A binder for this site on a DUF3892 domain-containing protein from Cellulomonas must accommodate two kinds of chemistry side by side: a cluster of acidic residues with a histidine, and a loop bearing a phenylalanine. Burying such a surface sheds water, which favors nonpolar groups but is costly for charges left without partners. All structures and binding outcomes here are computational predictions, and none has been measured.

Target sequence: MSIRITHIRLSDGIRDHEHITDVRWTSREDHGEGVSSSAAVVKWIDKEGGRAFVGSNGTEQRVTTVHPAFGTAHLRTCADGSWTDNLLALDEF

Starting minibinder, 87 residues: GESIEELAERVFRKYGRIEGEDLEEALEFLKSVGLSDSEIILALAIFAKDRNLERKKEEVRKLVKKYPSPEERIRILEEYLEEVLNR

Here is the predicted structure of the unmutated complex.
């Protein structure tokens, strides 16, 4: 099962990865939709092998989890082994 | 390399400084958890960036509990701020 994240919700008006509290997504397999907390998606990727993406054909980037020594666990996009900021480019909801 | 003070100053230029009662509260907290002067400088820069002071206080408490070495904590805080500035 895999999802495409389409929108983000930010805490405190701060646009960075640590302040993404929730994501809106669509299922890539059956086009179902949902909203999940960032923490739930982190656990889903880490513990259940969930796959999440931002963007569409040809420009899709995989979402990975980051577990820093300081700060909150969060989501980031990744391309070619490097983190990117495509989650932060998404529309808010 | 860049000194701790230079790194913190870059953050303050980008996000502003904590002043007044908020600064006094932050300093009282940071001294109470036993941070070194270098760690206090780095933590003040973190607090200037993030408006949710209570969440950041809790993250500092966790850091001190998990990493008793001031030198390791400094490295961790420097890496966090470098990431903040890269975004």
């Amino acid at each position: 099962m895999s999802i495409r994240i389409t929108h983000i919700r930010l805490s405190d008006g701060i646009r960075d990865h640590e302040h993404i509290t929730d994501v809106r997504w669509t299922s890539r397999e059956d086009h179902g939709e949902g909203v999940s907390s960032s923490a739930a998606v982190v656990k889903w990727i880490d513990k259940e092998g969930g796959r999440a993406f931002v963007g569409s054909n040809g420009t899709e980037q995989r979402v990975t989890t980051v577990h820093p020594a300081f700060g909150t666990a969060h989501l980031r996009t990744c391309a070619d082994g490097s983190w990117t900021d495509n989650l932060l480019a998404l529309d808010e909801f | 390399g860049e000194s701790i003070e230079e790194l913190a100053e870059r953050v303050f230029r980008k996000y502003g400084r904590i002043e007044g009662e908020d600064l006094e509260e932050a300093l009282e907290f940071l001294k109470s958890v036993g941070l070194s002067d270098s760690e206090i400088i780095l933590a003040l820069a973190i607090f200037a960036k993030d408006r949710n002071l209570e969440r950041k206080k809790e993250e500092v408490r966790k850091l001190v509990k998990k990493y008793p070495s001031p030198e390791e904590r400094i490295r961790i805080l420097e890496e966090y701020l470098e990431e903040v500035l890269n975004r």

The site comprises the target's helical E18 and H19 and its loop residues D12, I14, D16, A69, F70, G71 and T72. Binder helices 3, 4 and 5 surround F70 and also reach the acidic cluster. Replacements always refer to the binder, and each candidate is made from the running best, initially the starting design.

Once K56R+E59L is introduced, the predicted interaction weakens. In binder helix 4, K56 forms a salt bridge with target E18, while E59 hydrogen-bonds to target T72, and both lie against F70. Leucine cannot keep that hydrogen bond, but the candidate has no reliable modelled placement to show which replacement matters.

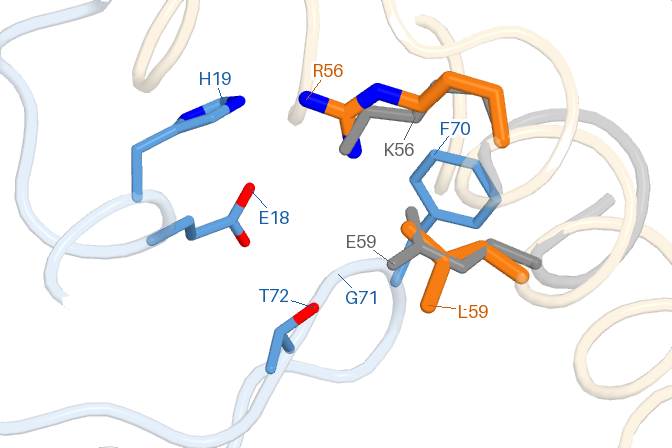
K56R+E59L near target E18, F70 and T72, with old side chains gray, new ones orange and target residues blue. Only one of the repeated predictions is pictured each time, with dashes for its possible hydrogen bonds; the text goes by what most predictions agree on, which may be fewer bonds.

For D50M+K56A+L63R+Y80P, predicted affinity worsens. Binder D50 and Y80 originally hydrogen-bond to target H19 and E18, respectively, and binder K56, L63 and Y80 touch F70. The docking becomes uncertain. A charge beside the target's ring and a proline within helix 5 are both plausible liabilities.

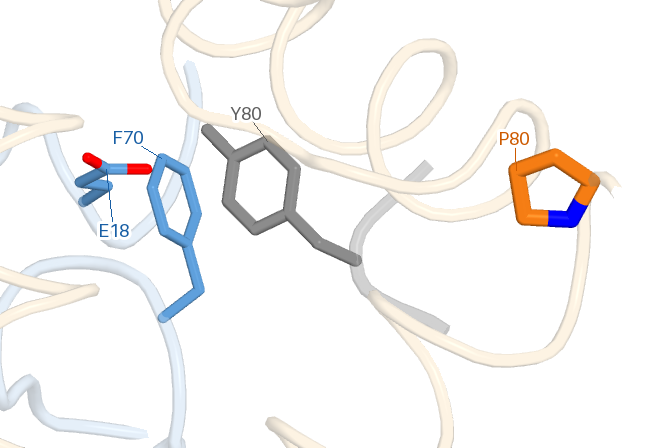
Y80P laid onto the earlier design's pose, near target E18 and F70.

With Y80Q+E83L in place, the binder is predicted to underperform the running best. Helix 5 gives up the aromatic ring against target F70 and the carboxylate paired with target R76. Either loss could matter, and no dependable pose emerges to separate them.

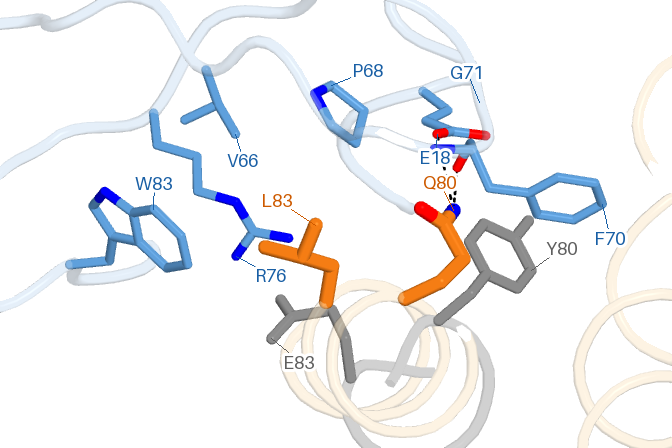
Y80Q+E83L near target E18, F70 and R76.

Incorporating K56F+E59T is expected to reduce affinity. Phenylalanine cannot replace the salt bridge to target E18, and threonine may be too short to reach target T72. The model does not settle on a binding mode, so both explanations are tentative.

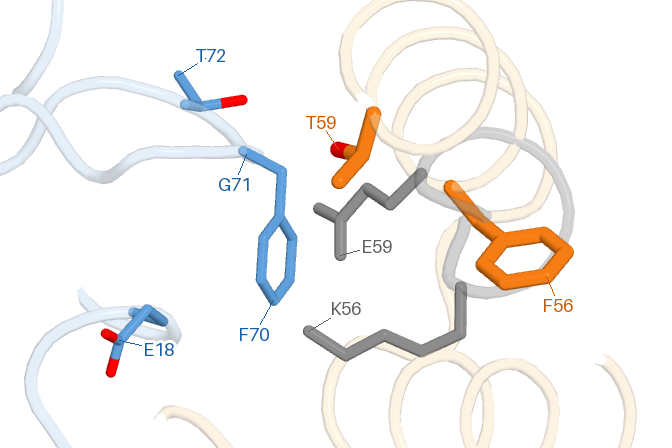
K56F+E59T near target E18, F70, G71 and T72.

Once R51K+R61K+L77Q+E78K is introduced, the modelled interaction weakens. Binder R51, in a loop, hydrogen-bonds to the backbone of target D12, and binder L77 rests against F70. Binder positions 61 and 78 have no persistent target contact. The first pair is therefore more suspect, although the new arrangement is unresolved.

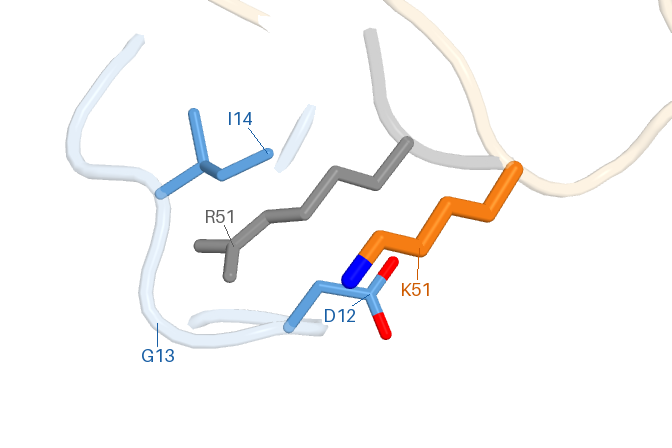
R51K near target D12, G13 and I14.

For E59V alone, predicted affinity worsens. Valine removes a negative charge close to target E18, but also the hydrogen bond to target T72. In this background the polar contact may be worth more than the relief of repulsion, though no trustworthy pose confirms it.

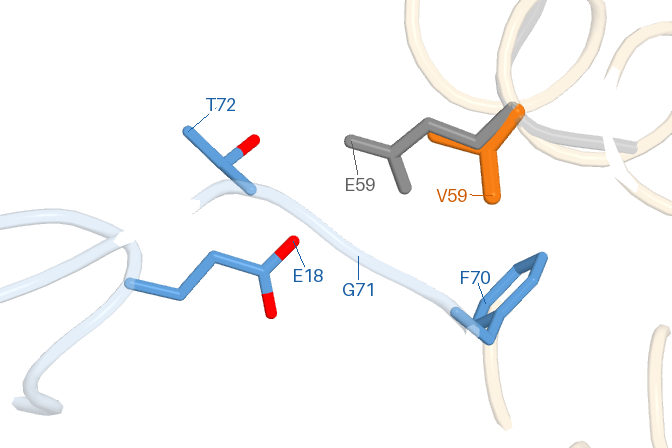
E59V laid onto the earlier design's pose, near target E18, F70, G71 and T72.

With L35F+K49H+L63F+E82R in place, the binder is predicted to outperform the running best, and all four replacements are carried forward. Binder F63 keeps the leucine's contact with target F70, now ring against ring. H49, in helix 3, gives up the lysine's salt bridge to target D16 and only grazes H19, while the binder's terminal R87 gains salt bridges to D16 and E18. Binder K56 leaves F70, and F35 and R82 make no steady target contact. Aromatic packing and the new charge pairing may both help, but no replacement is isolated.

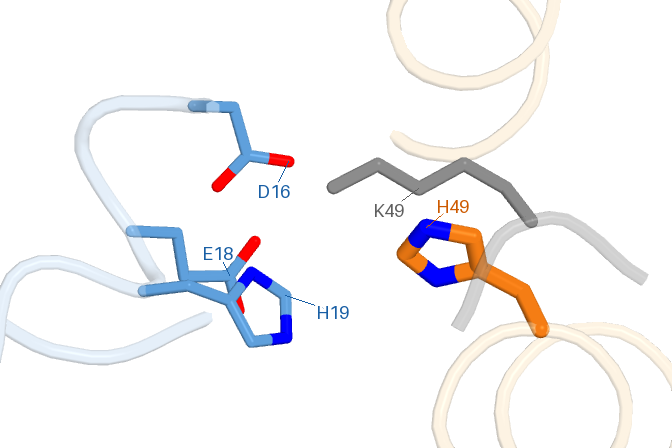
K49H near target D16, E18 and H19.

Incorporating K56I is expected to reduce affinity. The lysine's salt bridge to target E18 disappears, and isoleucine finds no lasting contact in exchange. Binder D50 and E59 also cease to sit near E18, but that relief from like charges apparently does not compensate.

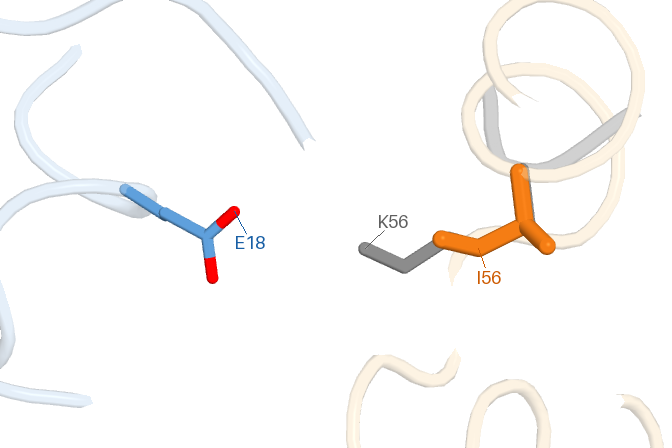
K56I near target E18.

Once I46H+D50S+R55K+Y67A is introduced, the predicted interaction weakens sharply. Binder I46 and Y67 cover target F70 and A69, D50 hydrogen-bonds to target H19, and R55 brushes target S11, D12 and H19. Making the cover over the loop smaller and more polar could be costly, but the complex is too uncertain to assign a cause.

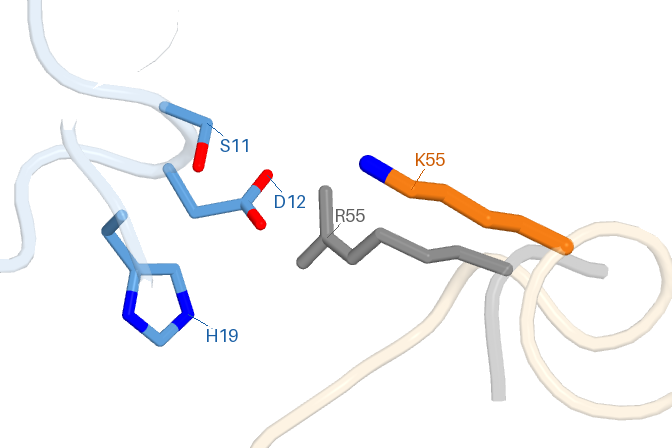
R55K laid onto the earlier design's pose, near target S11, D12 and H19.

For N52K, predicted affinity worsens. This binder loop position has only a marginal contact with target D12, whose charge might seem to suit lysine. No reliable pose results, and the contacts do not explain the loss.

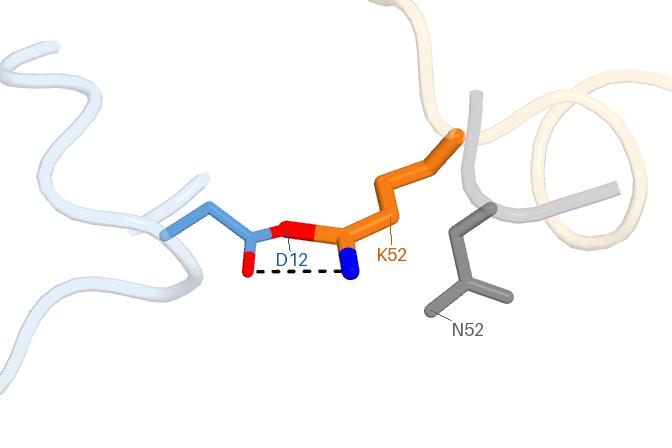
N52K near target D12.

With R55L+L77K in place, the binder is predicted to fall far below the running best. Leucine removes a positive charge at the edge of the acidic cluster, while lysine introduces one where binder L77 meets target F70. Both plausibly mismatch their surroundings, although the docking is unresolved.

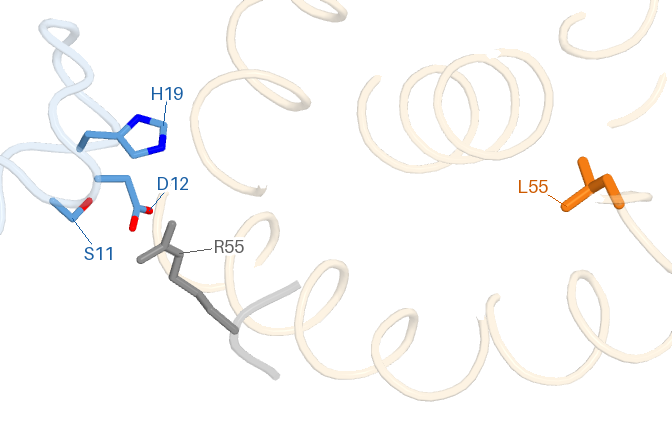
R55L laid onto the earlier design's pose, near target S11, D12 and H19.

Incorporating I46F+D50T+R55N+R87Q is expected to reduce affinity. Binder F46 still meets target F70, but T50 loses the hydrogen bond to H19 and N55 makes no steady contact. Q87 trades salt bridges for hydrogen bonds to target H17. Elsewhere, binder K56 loses target E18, and binder E59 loses F70 and T72. These losses seem to outweigh new contacts from binder H49 to target D16 and H19, and from binder R51 to target I14.

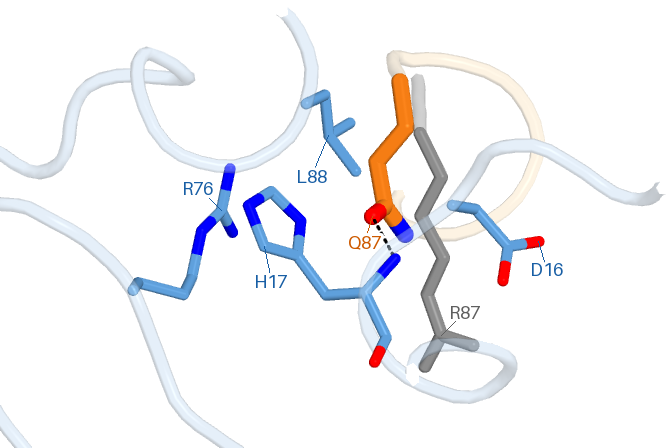
R87Q near target D16 and H17, with the old binder laid onto the new pose.

Once F63Y+R87Q is introduced, the predicted interaction persists essentially unaltered, and the running best is retained. Binder Y63 preserves the aromatic contact with target F70, and Q87 again hydrogen-bonds to H17. Binder H49 gains a hydrogen bond to target D16, and binder E83 pairs with target R76. These contacts may offset the lost R87 salt bridges, suggesting that R87Q alone does not account for the previous result.

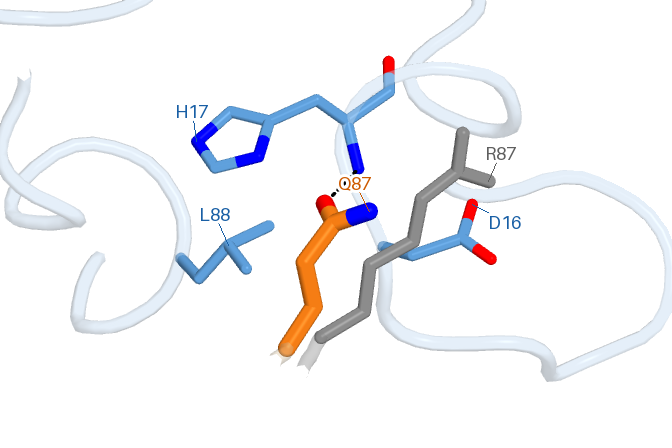
R87Q near target D16, H17 and L88, with the old binder laid onto the new pose.

For E59K+R75K+I76V+R82E, predicted affinity worsens greatly. Binder E59 touches target F70, G71 and T72, and I76 touches target A69, whereas binder positions 75 and 82 lack steady contacts. Reversing the charge at 59 might be expected to suit target E18, but the combination yields no credible placement and the cause remains open.

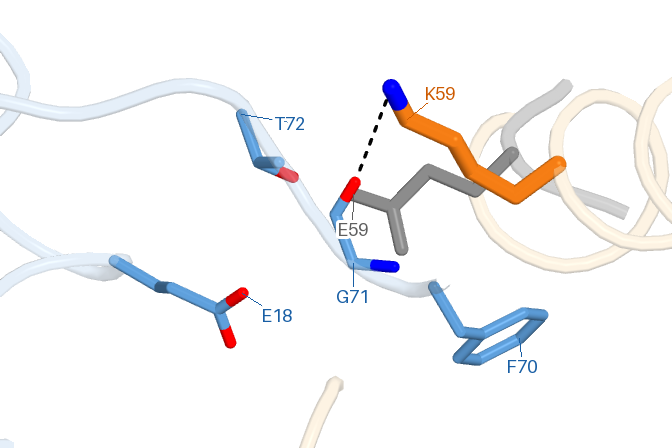
E59K near target E18, F70, G71 and T72.

With I46A+E59V in place, the binder is predicted to outperform the running best, and both replacements are kept. Binder A46 still touches target F70. V59 retains F70 and G71, shedding both the T72 hydrogen bond and the like charge near E18. Binder H49 now hydrogen-bonds to target D16 and, through a backbone interaction, to H19, while binder Y15 reaches target I14. Binder D50 no longer crowds E18, and K56 loses its salt bridge there. Since E59V alone was unfavorable in the starting design, the gain may depend on the smaller A46 or on the replacements adopted in between.

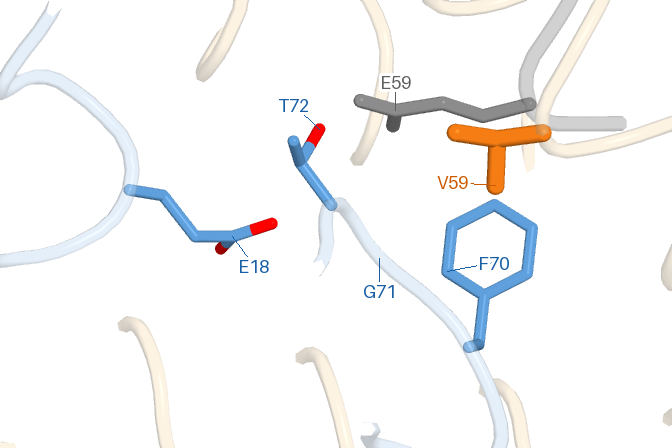
E59V near target E18, F70, G71 and T72.

Incorporating H49R+Y80F is expected to reduce affinity greatly. Binder R49 forms a salt bridge with target D16 but abandons the histidine's contacts with E18 and H19. F80 stays against target F70 yet lacks the hydroxyl that bonded to E18. Binder Y15 and V60 also lose target I14 and F70, respectively. The added charge pair appears a poor substitute for this network.

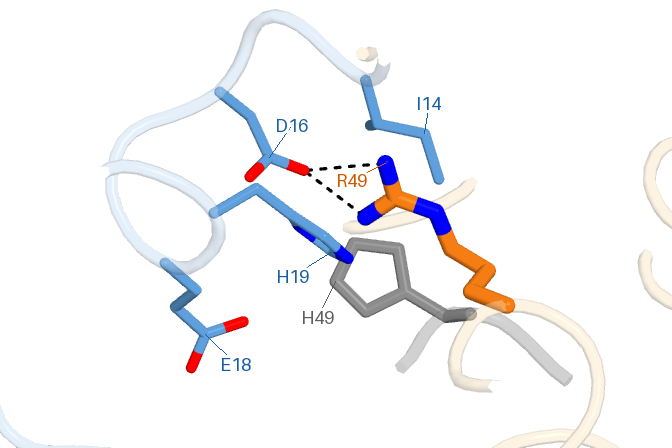
H49R near target I14, D16, E18 and H19.

Once V59I+Y67H+L77A+R87P is introduced, the modelled interaction weakens sharply and the binder shifts on the target. Binder I59 and A77 still touch target F70, but H67 loses A69. P87 forfeits the salt bridges to target D16 and E18 and merely skims R76. Weakened anchoring at both the loop and the acidic cluster may underlie the shift.

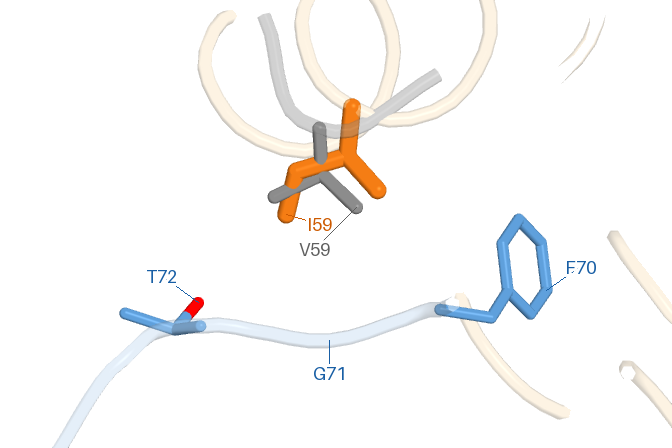
V59I near target F70, G71 and T72.

For K56I, predicted affinity improves greatly, and the replacement is carried forward. The lysine by now only brushes target E18 and F70, whereas isoleucine settles against F70. Binder D50 also gains a backbone hydrogen bond with target H19 and no longer sits close to D12. The same replacement was unfavorable before I46A+E59V, when it cost a salt bridge and gained no packing. Here that bridge is already gone and the ring is within reach, which probably explains the reversal.

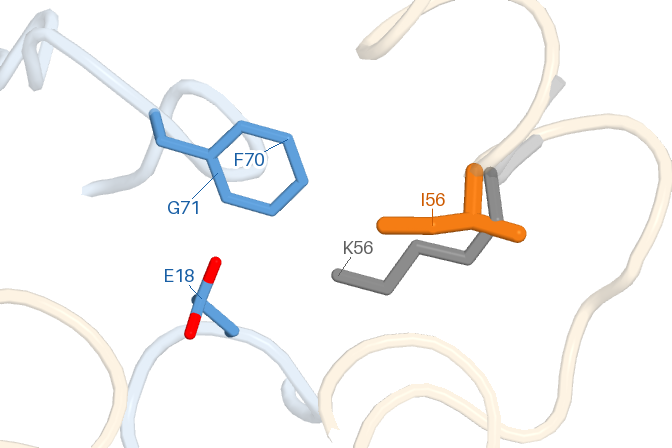
K56I near target E18, F70 and G71.

With H49Y in place, the binder is predicted to underperform the running best. Tyrosine keeps the histidine's bonds to target D16 and H19, adds hydrogen bonding to H19, and lies against D16 and E18. These richer contacts do not explain the decline, though covering carboxylates with a larger ring may carry a desolvation cost.

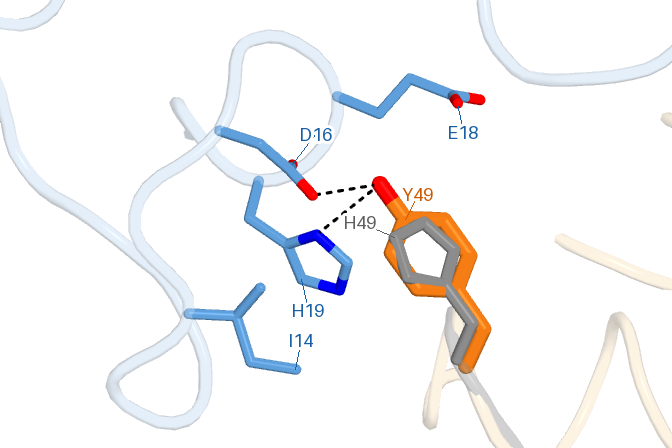
H49Y near target I14, D16, E18 and H19.

The overall best design carries L35F+I46A+K49H+K56I+E59V+L63F+E82R. It has a confidently modelled interface and is predicted to bind far better than the starting design.

Final sequence: GESIEELAERVFRKYGRIEGEDLEEALEFLKSVGFSDSEIILALAAFAHDRNLERIKEVVRKFVKKYPSPEERIRILEEYLREVLNR

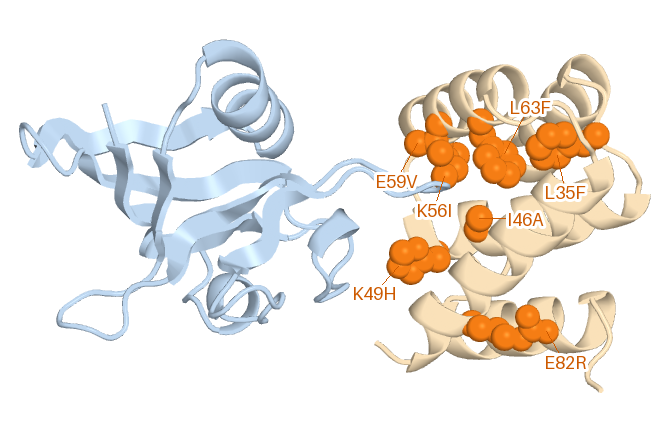
The final complex, with the target pale blue, the binder pale orange and side chains that differ from the start as orange spheres.

For this target, the predictions favor a largely nonpolar pocket around F70. In the binder it consists of a small A46, aliphatic I56, V59, V60 and L77, and aromatic F63 and Y80, with tyrosine apparently tolerated at 63. Binder Y67 and I76 cover target A69, and Y15 meets target I14. Context matters: V59 is favorable only alongside other replacements, and I56 only once the lysine's salt bridge has lapsed.

At the acidic cluster, the predictions favor well-placed polar partners: histidine at binder position 49 for target D16 and H19, the Y80 hydroxyl for E18, and R87 for D16 and E18, although glutamine at 87 may serve. Binder D50 and R51 complete this edge at target H19 and D12. The changes to avoid are tyrosine at 49, lysine at 52 and, on evidence from combined replacements only, arginine at 49, charged or polar substitutes at 46, 63 or 77, and loss of the tyrosines at 67 and 80.